A leucine in a loop of the target sits at the heart of this site, with antibody loops gathered around its side chain and hydrogen bonding to its backbone. The target is an Immunity protein 35 domain-containing protein from Streptomycetaceae, or possibly one domain of it, and the binder is an antibody Fv.

Target sequence: MREQDEALQAAAAFLARSQRDTEPPLAIDTELVRESNGLLIVPYNSVQYLASREAREQLLDCWPILVDLERGDVRFGTLEERHLWKNTSA

Starting design: VH: EVQLVQSGAEVKKPGSSVKVSCKASGGTSNNYLLSWVRQAPGQGLEWMGGIISLWDTTNYAQKFQGRVTITADESTSTAYMELSSLRSEDTAVYYCARLAPLIYGILPISWGQGTLVTVSS VL: NFMLTQPHSVSESPGKTVTISCTRSSGNIYKYDVYWYQQRPGSAPTTVIYRGSERPSGVPDRFSGSIDSSSNSASLTISGLKTEDEADYYCQSQDDSILNWVFGGGTKLTVL

Predicted structure:
């Protein structure tokens, strides 16, 4: 992955194909994106929360999307990787 | 639905500490918000603090700041609340309550059965 | 910080309807989730309303919740009162962090 914009597009595409019909509309949170250790860490939440920022609309199980900037692999983060993002939320 | 099972009743002396456990079973998400709530005899529900598992973030009610520590052990699906410098007014039933606001939406809060902690000399 | 204010007690006859209010002292109540808990003597609380108006599975439809933005309050309404509805009822809400929970003082419902 050569540029952050390409990595973000890959993350957005990954999120879209991972979403189930029973879920609210989801989108990446571009304001909280960060890079660490060759990974782009891409948080996401409901479109409604991202627009309103109202606490009642916030989902708490949106495991960040990780983009490997060298290989281009895209996946959800895991419990063991929590140290990568635990200081990036309110 | 997640079931929460708490550790058994305890009798403690003033000045000591107590550590209550809350074990979750069932459910499909390791991500949750878990609160500790207490209820003194004849009194209402009082929030003590909580933890958000995704971010390993804790917050404590000002009244308990410095005396309460909330932790979670993901390997055993168990949360803990430790209250130090116990006084007689800390005699109460201590509850854990778990909120799991999933991508699909927020599920109802599940409550543990309660743990009676009695502080007496 | 904010407070949630409930009446101390309410009473009503079987078959009738009661409404228990829960007024938020600051912040617009509609921006936050409101939960209602039933607690029978000697038992742990159980959830009867979540997110202001949703009922968990197994809770009778005679329990309903509503939000009134003009009075900045939530209400729990129980219609067709039964003697087993006699309990303490608590409202609860959160602030923007969602980690700071505040309970109302509780309302003792007596069914006479």
């Amino acid at each position: 992955m050569r540029e952050q914009d390409e990595a973000l597009q890959a993350a957005a595409a990954f999120l879209a194909r991972s979403q189930r019909d029973t879920e609210p509309p989801l989108a990446i949170d571009t304001e909280l994106v960060r890079e660490s250790n060759g990974l782009l860490i891409v948080p996401y939440n409901s479109v409604q929360y991202l627009a309103s920022r109202e606490a009642r609309e916030q989902l708490l199980d949106c495991w960040p999307i990780l983009v490997d900037l060298e290989r281009g692999d895209v996946r959800f983060g895991t419990l063991e990787e929590r140290h990568l993002w635990k200081n990036t939320s309110a | 639905e997640v079931q929460l099972v708490q550790s058994g009743a305890e009798v403690k002396k003033p000045g000591s500490s107590v550590k209550v456990s809350c074990k979750a079973s069932g459910g499909t998400s390791n991500n949750y918000l878990l609160s500790w709530v207490r209820q003194a005899p004849g009194q209402g529900l009082e929030w003590m603090g909580g933890i958000i598992s995704l971010w390993d973030t804790t917050n404590y009610a000002q009244k308990f700041q410095g005396r309460v520590t909330i932790t979670a052990d993901e390997s055993t699906s168990t949360a803990y609340m430790e209250l130090s410098s116990l006084r007689s007014e800390d005699t109460a039933v201590y509850y854990c309550a778990r909120l799991a606001p999933l991508i699909y939406g927020i599920l109802p809060i599940s409550w543990g059965q309660g743990t009676l902690v009695t502080v007496s000399s | 910080n904010f407070m949630l204010t409930q009446p101390h007690s309410v009473s009503e006859s079987p078959g009738k309807t009661v409404t228990i209010s829960c007024t938020r002292s600051s912040g617009n109540i509609y921006k936050y989730d409101v939960y209602w808990y039933q607690q029978r003597p000697g038992s742990a609380p159980t959830t009867v309303i979540y997110r202001g108006s949703e009922r968990p599975s197994g809770v009778p439809d005679r329990f309903s919740g509503s939000i009134d933005s003009s009075s900045n309050s939530a209400s729990l309404t129980i219609s067709g009162l039964k003697t087993e509805d006699e309990a303490d009822y608590y409202c609860q809400s959160q602030d923007d962090s969602i980690l700071n929970w505040v309970f109302g003082g509780g309302t003792k419902l007596t069914v006479l």

That leucine is target Leu60, with numbering sequential along each chain rather than by an antibody scheme. Every structure and outcome here is computed, and none comes from a binding experiment. Each variant is compared with the reference, the best design so far, and a change carries forward only when its variant becomes the reference.

## Heavy-chain P101F

What does phenylalanine do in CDR-H3?

Prediction: P101F is a poorer predicted binder. Heavy-chain Pro101 rests against target Leu60, and their backbones share a hydrogen bond. Phenylalanine cannot be placed reliably; its broad ring may fit this spot badly.

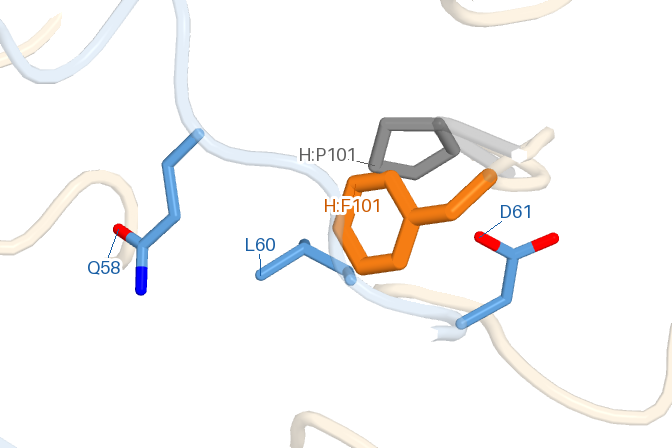
Heavy-chain P101F overlaid on the reference pose, with the old side chain gray, the new one orange and target Gln58, Leu60 and Asp61 blue. These views use one predicted model apiece and draw its polar contacts as dashes; the text counts only contacts that most of the models share.

## Heavy-chain P101G

How does glycine fare there?

Prediction: P101G also gives a poorer predicted binder. Its pose is uncertain, but glycine loosens a loop and offers target Leu60 no side chain, either of which could matter.

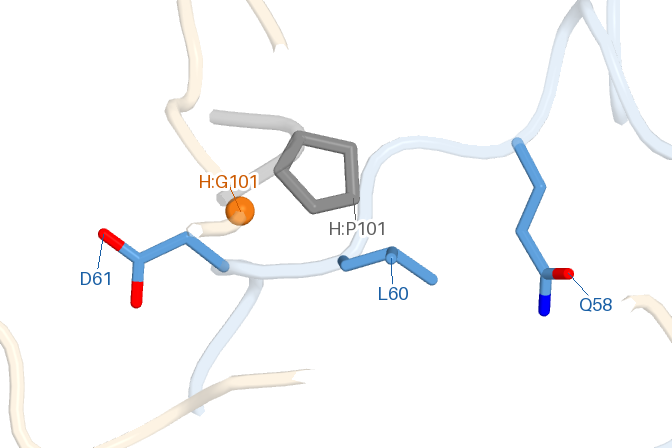
Heavy-chain P101G with target Gln58, Leu60 and Asp61.

## Heavy-chain Y104I

What if isoleucine replaces a CDR-H3 tyrosine?

Prediction: Y104I leaves predicted binding about the same. Heavy-chain Tyr104 lies against target Thr22 and Glu23, while isoleucine finds no lasting partner, suggesting those contacts contribute little. Tyrosine stays.

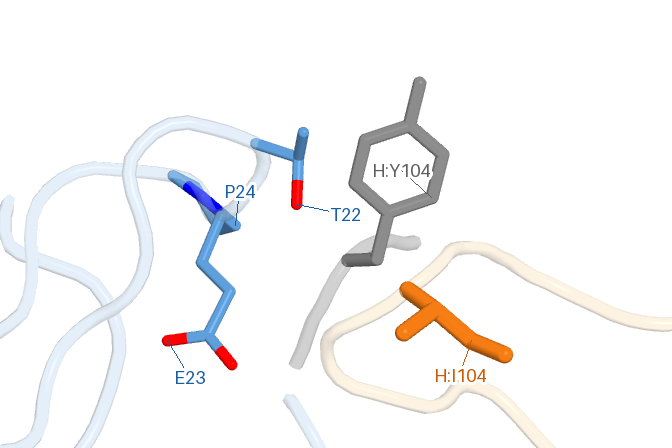
Heavy-chain Y104I with target Thr22, Glu23 and Pro24.

## Heavy-chain N31R

Does arginine suit CDR-H1?

Prediction: N31R makes a poorer predicted binder. Heavy-chain Asn31 hydrogen bonds to the target's Leu60 backbone and touches Asp61. Arginine has no dependable placement, so a nearby acid seems insufficient to accommodate it.

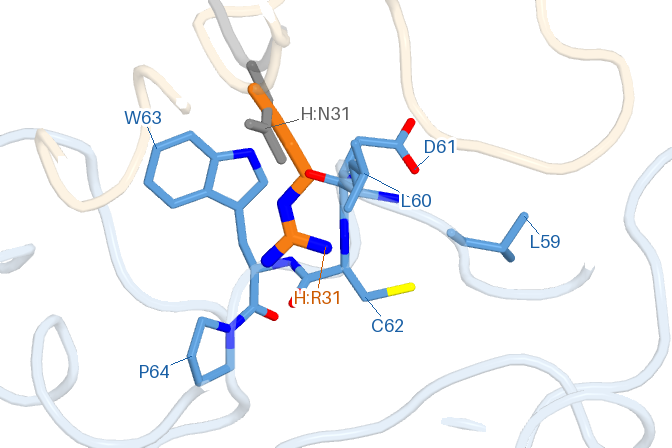
Heavy-chain N31R overlaid on the reference pose, near target Leu60, Asp61 and Trp63.

## Heavy-chain W55Y

What about swapping aromatics in CDR-H2?

Prediction: W55Y is a poorer predicted binder. Heavy-chain Trp55 touches target Leu60 and Ser89. Tyrosine's smaller ring may cover that surface less well, though its position is unresolved.

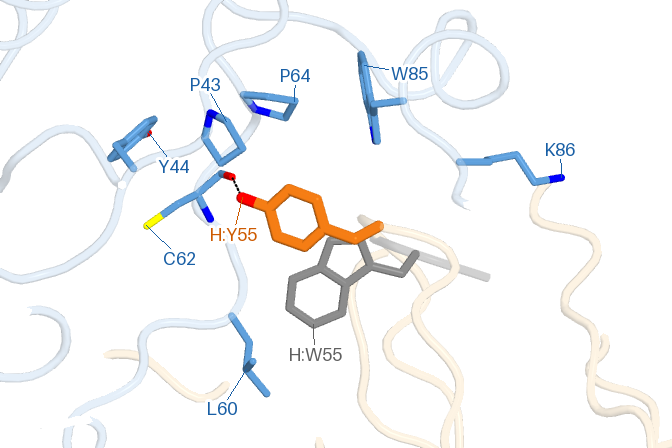
Heavy-chain W55Y with target Pro43, Leu60 and Trp85.

## Heavy-chain I103R

What happens when a CDR-H3 isoleucine becomes arginine?

Prediction: I103R is a better predicted binder and becomes the reference. Heavy-chain Ile103 nestles among target Glu23, Leu26, Tyr44, Asp61 and Cys62, its backbone hydrogen bonding to Asp61. Arginine keeps all this, adding a salt bridge to target Glu23 and hydrogen bonds to Tyr44 and the Ser18 backbone.

Its hydrocarbon stem probably does isoleucine's job while its charged tip satisfies the polar groups nearby. The gain comes despite heavy-chain Glu74 losing its salt bridge to target Arg82.

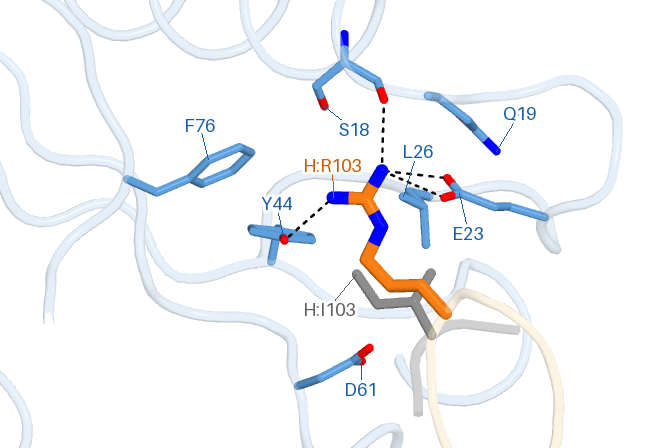
Heavy-chain I103R with target Ser18, Glu23, Tyr44 and Asp61.

## Heavy-chain R103Y

How does tyrosine compare with that arginine?

Prediction: R103Y yields a far poorer predicted binder. Tyrosine's pose is unclear, but a neutral ring cannot reproduce the salt bridge from heavy-chain Arg103 to target Glu23.

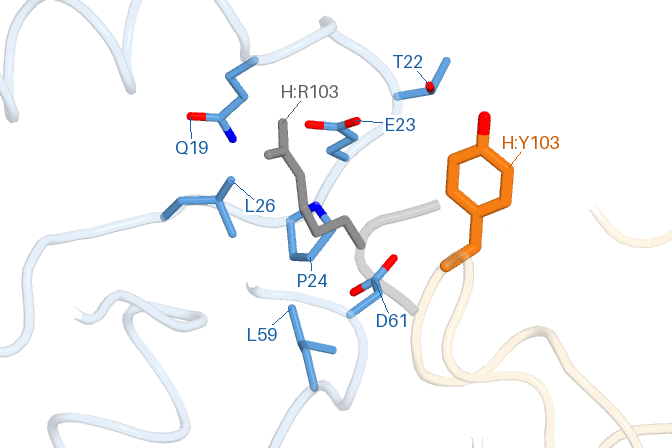
Heavy-chain R103Y overlaid on the reference pose, near target Glu23, Leu26 and Asp61.

## Heavy-chain L102V

What does shortening the neighbouring leucine do?

Prediction: With L102V, the design is a poorer predicted binder. Heavy-chain Leu102 leans on target Asp61, whereas valine makes only a hydrogen bond to it through its own backbone. Leucine's reach may be worth more.

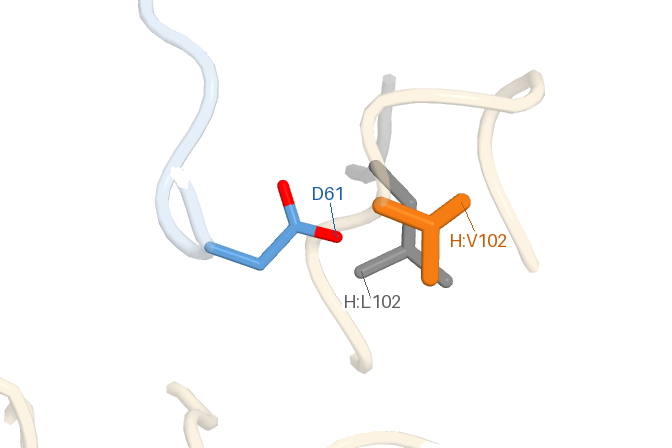
Heavy-chain L102V with target Asp61.

## Heavy-chain D56G

What if a CDR-H2 aspartate becomes glycine?

Prediction: D56G is a far poorer predicted binder. In the reference, heavy-chain Asp56 touches target Arg82 and forms a salt bridge with Lys86. The variant's geometry is uncertain, but losing an acid beside these basic residues is a plausible cause.

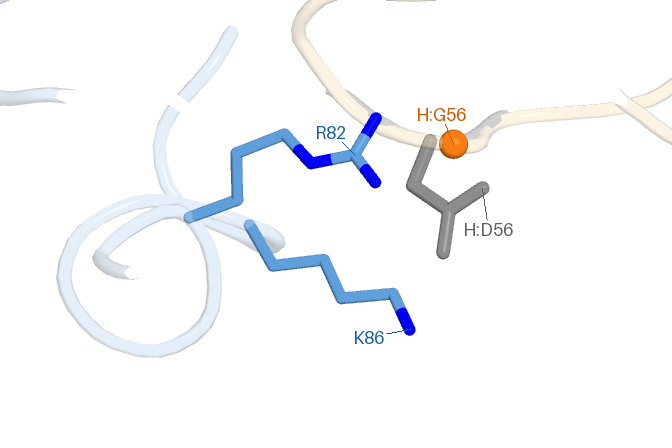
Heavy-chain D56G overlaid on the reference pose, near target Arg82 and Lys86.

## Light-chain K31Y

How does CDR-L1 take a tyrosine in place of lysine?

Prediction: K31Y produces a far poorer predicted binder. Light-chain Lys31 hydrogen bonds through its backbone to target Arg56. Tyrosine cannot be located reliably, and a backbone contact alone does not explain the drop.

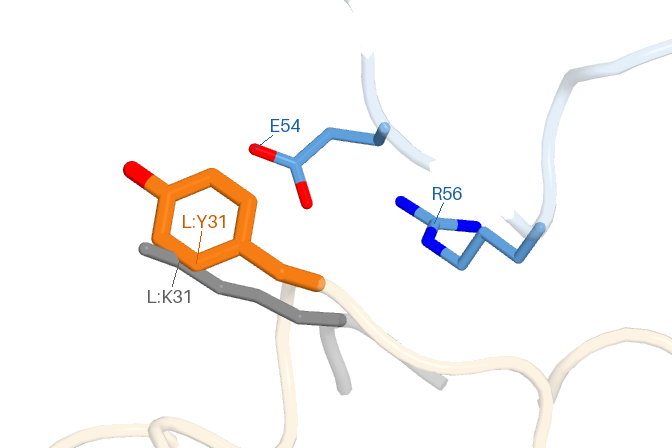
Light-chain K31Y with target Glu54 and Arg56.

## Heavy-chain R103L

Can leucine stand in for the CDR-H3 arginine?

Prediction: R103L is a poorer predicted binder. Leucine only grazes target Asp61, giving up the polar bonds from heavy-chain Arg103 to target Ser18, Glu23 and Tyr44. Heavy-chain Tyr32 also loses contact with target Leu60 and Asp61.

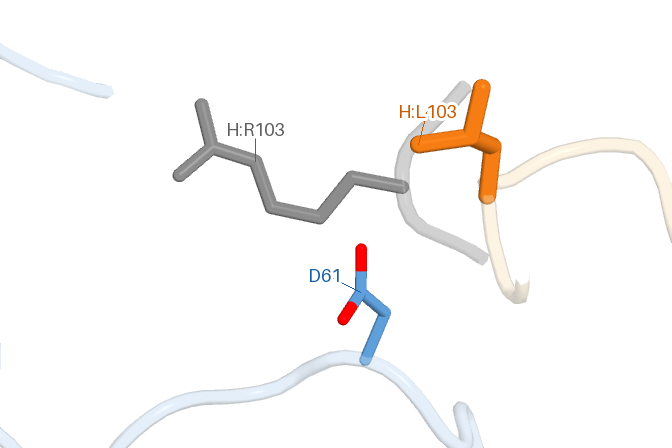
Heavy-chain R103L near target Asp61, with the reference binder overlaid on the new pose.

## Heavy-chain R103W

What about tryptophan there?

Prediction: A far poorer predicted binder results from R103W. No trustworthy pose emerges, but a rigid double ring may struggle to follow arginine's path among target Glu23, Leu26 and Tyr44.

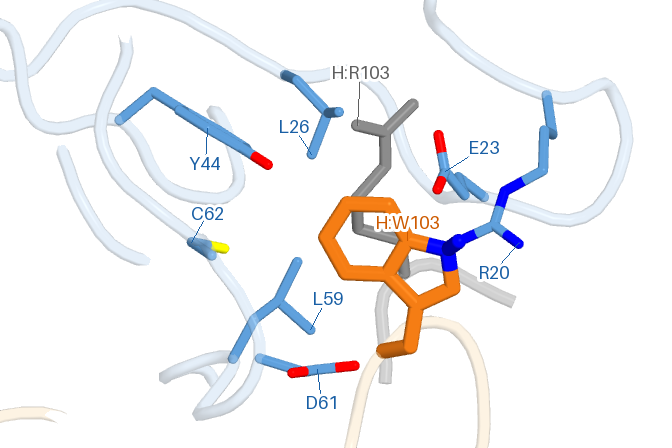
Heavy-chain R103W with target Glu23, Leu26 and Tyr44.

## Heavy-chain R103H

Does histidine suit the same position?

Prediction: R103H, too, is a far poorer predicted binder. Its placement is unsettled. Shorter than arginine and mostly neutral, histidine probably cannot both reach target Ser18 and pair with Glu23.

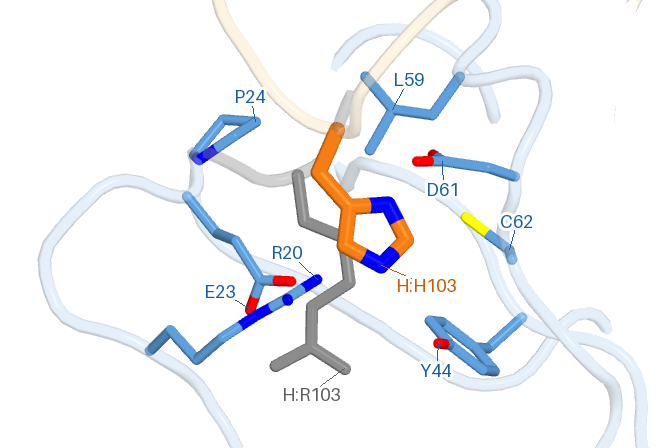
Heavy-chain R103H with target Glu23, Tyr44 and Asp61.

## Heavy-chain L33H

What does histidine do in CDR-H1?

Prediction: L33H is a comparable predicted binder, so leucine stays. Like heavy-chain Leu33, histidine touches target Leu60, and it adds a hydrogen bond to that residue's backbone. Heavy-chain Tyr32, however, loses contact with target Leu60 and Asp61, so gains and losses may cancel.

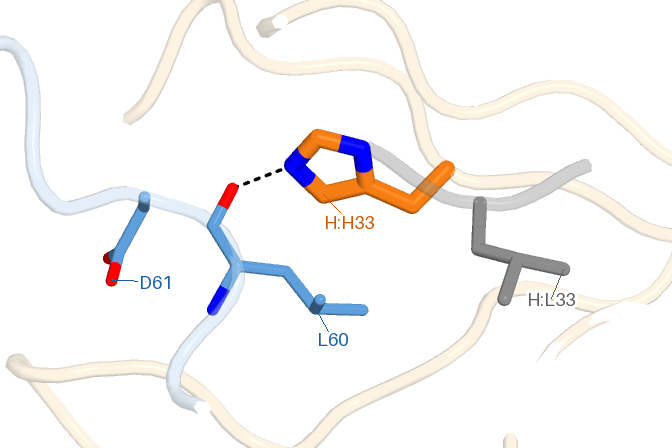
Heavy-chain L33H with target Leu60 and Asp61.

## Heavy-chain P101R

How does arginine fare in place of this CDR-H3 proline?

Prediction: P101R is a far better predicted binder and becomes the reference. Heavy-chain Arg101 preserves proline's contact and backbone hydrogen bond with target Leu60. It also lies along target Arg56 and Leu59 and hydrogen bonds to the backbones of Ala55, Arg56 and Gln58.

Backbone carbonyls near the end of a helix are natural partners for arginine's tip. That may explain the contrast with phenylalanine and glycine, which have no side-chain hydrogen bond donors.

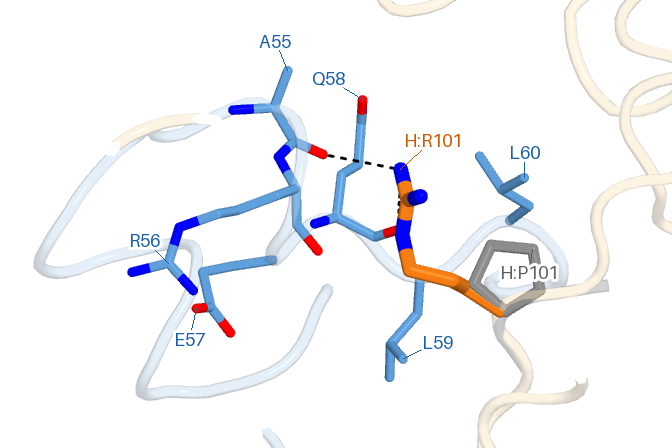
Heavy-chain P101R with target Ala55, Arg56, Gln58 and Leu60.

## Heavy-chain N31I

What if this CDR-H1 asparagine becomes isoleucine?

Prediction: N31I gives a better predicted binder, the new reference. Heavy-chain Asn31 by now touches target Asp61 and hydrogen bonds to Trp63, while isoleucine has no consistent target contact. The benefit may be indirect: heavy-chain Tyr32 and Ile52 gain contact with target Leu60, and heavy-chain Leu54 with target Trp85.

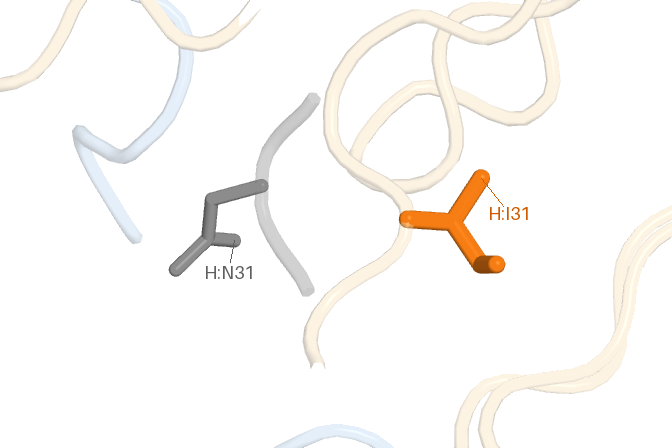
Heavy-chain N31I, with the reference binder overlaid on the new pose and no target residue close enough to draw.

## Heavy-chain L33R

Can arginine replace the CDR-H1 leucine?

Prediction: L33R makes a far poorer predicted binder. Arginine still touches target Leu60, but light-chain Ile98 loses that residue and heavy-chain Trp55 loses target Pro43. A long, charged side chain may disturb this hydrophobic cluster, outweighing added CDR-H3 contacts.

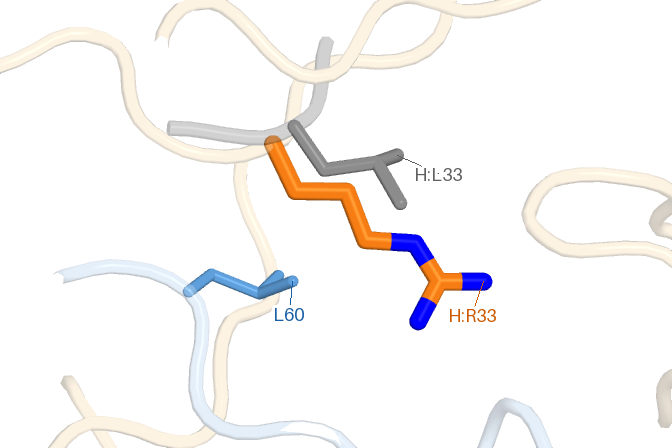
Heavy-chain L33R with target Leu60.

## Heavy-chain L54I

Does side-chain branching matter in CDR-H2?

Prediction: Predicted binding is essentially unchanged by L54I, and leucine stays. Like heavy-chain Leu54, isoleucine touches target Cys62 and Trp63 and hydrogen bonds through its backbone to Trp85. It no longer rests against target Trp85, apparently at little cost.

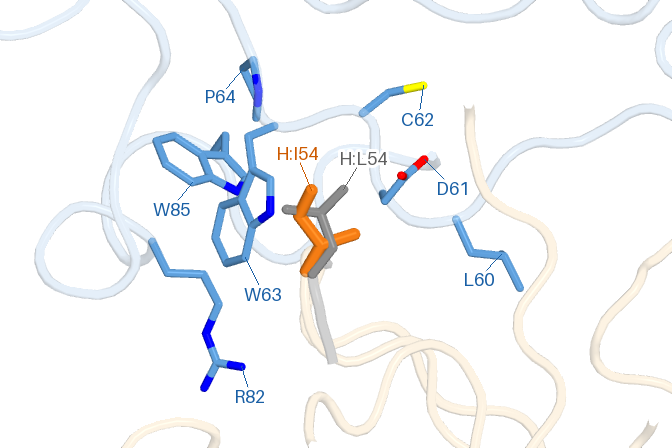
Heavy-chain L54I with target Cys62, Trp63 and Trp85.

## The best design

The top-ranked variant carries heavy-chain I103R, P101R and N31I. It is a far better predicted binder than the start, with a confidently modelled interface.

Final design: VH: EVQLVQSGAEVKKPGSSVKVSCKASGGTSNIYLLSWVRQAPGQGLEWMGGIISLWDTTNYAQKFQGRVTITADESTSTAYMELSSLRSEDTAVYYCARLARLRYGILPISWGQGTLVTVSS VL: NFMLTQPHSVSESPGKTVTISCTRSSGNIYKYDVYWYQQRPGSAPTTVIYRGSERPSGVPDRFSGSIDSSSNSASLTISGLKTEDEADYYCQSQDDSILNWVFGGGTKLTVL

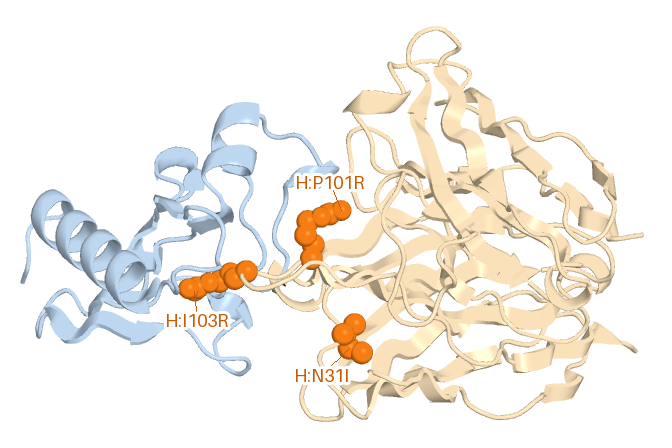
The final complex, with the target pale blue, the binder pale orange and the side chains changed by heavy-chain N31I, P101R and I103R as orange spheres.

## What this target wants

The predictions favor an interface anchored by CDR-H3 arginines. Heavy-chain Arg101 bonds to the target backbone at Ala55, Arg56 and Gln58, while heavy-chain Arg103 engages target Ser18, Glu23 and Tyr44. Between them, heavy-chain Leu102 is preferred to valine.

They also favor uncharged side chains around target Leu60, supplied by heavy-chain Tyr32, Leu33 and Ile52 and light-chain Ile98, perhaps helped indirectly by heavy-chain Ile31. Heavy-chain Trp55, the acidic heavy-chain Asp56 and light-chain Lys31 appear worth keeping, while heavy-chain positions 54 and 104 tolerate isoleucine.

On the heavy chain, the predictions argue against aromatic rings or leucine at 103, phenylalanine or glycine at 101, and arginine at 31 or 33. Arginine seems to pay off where its tip finds specific partners.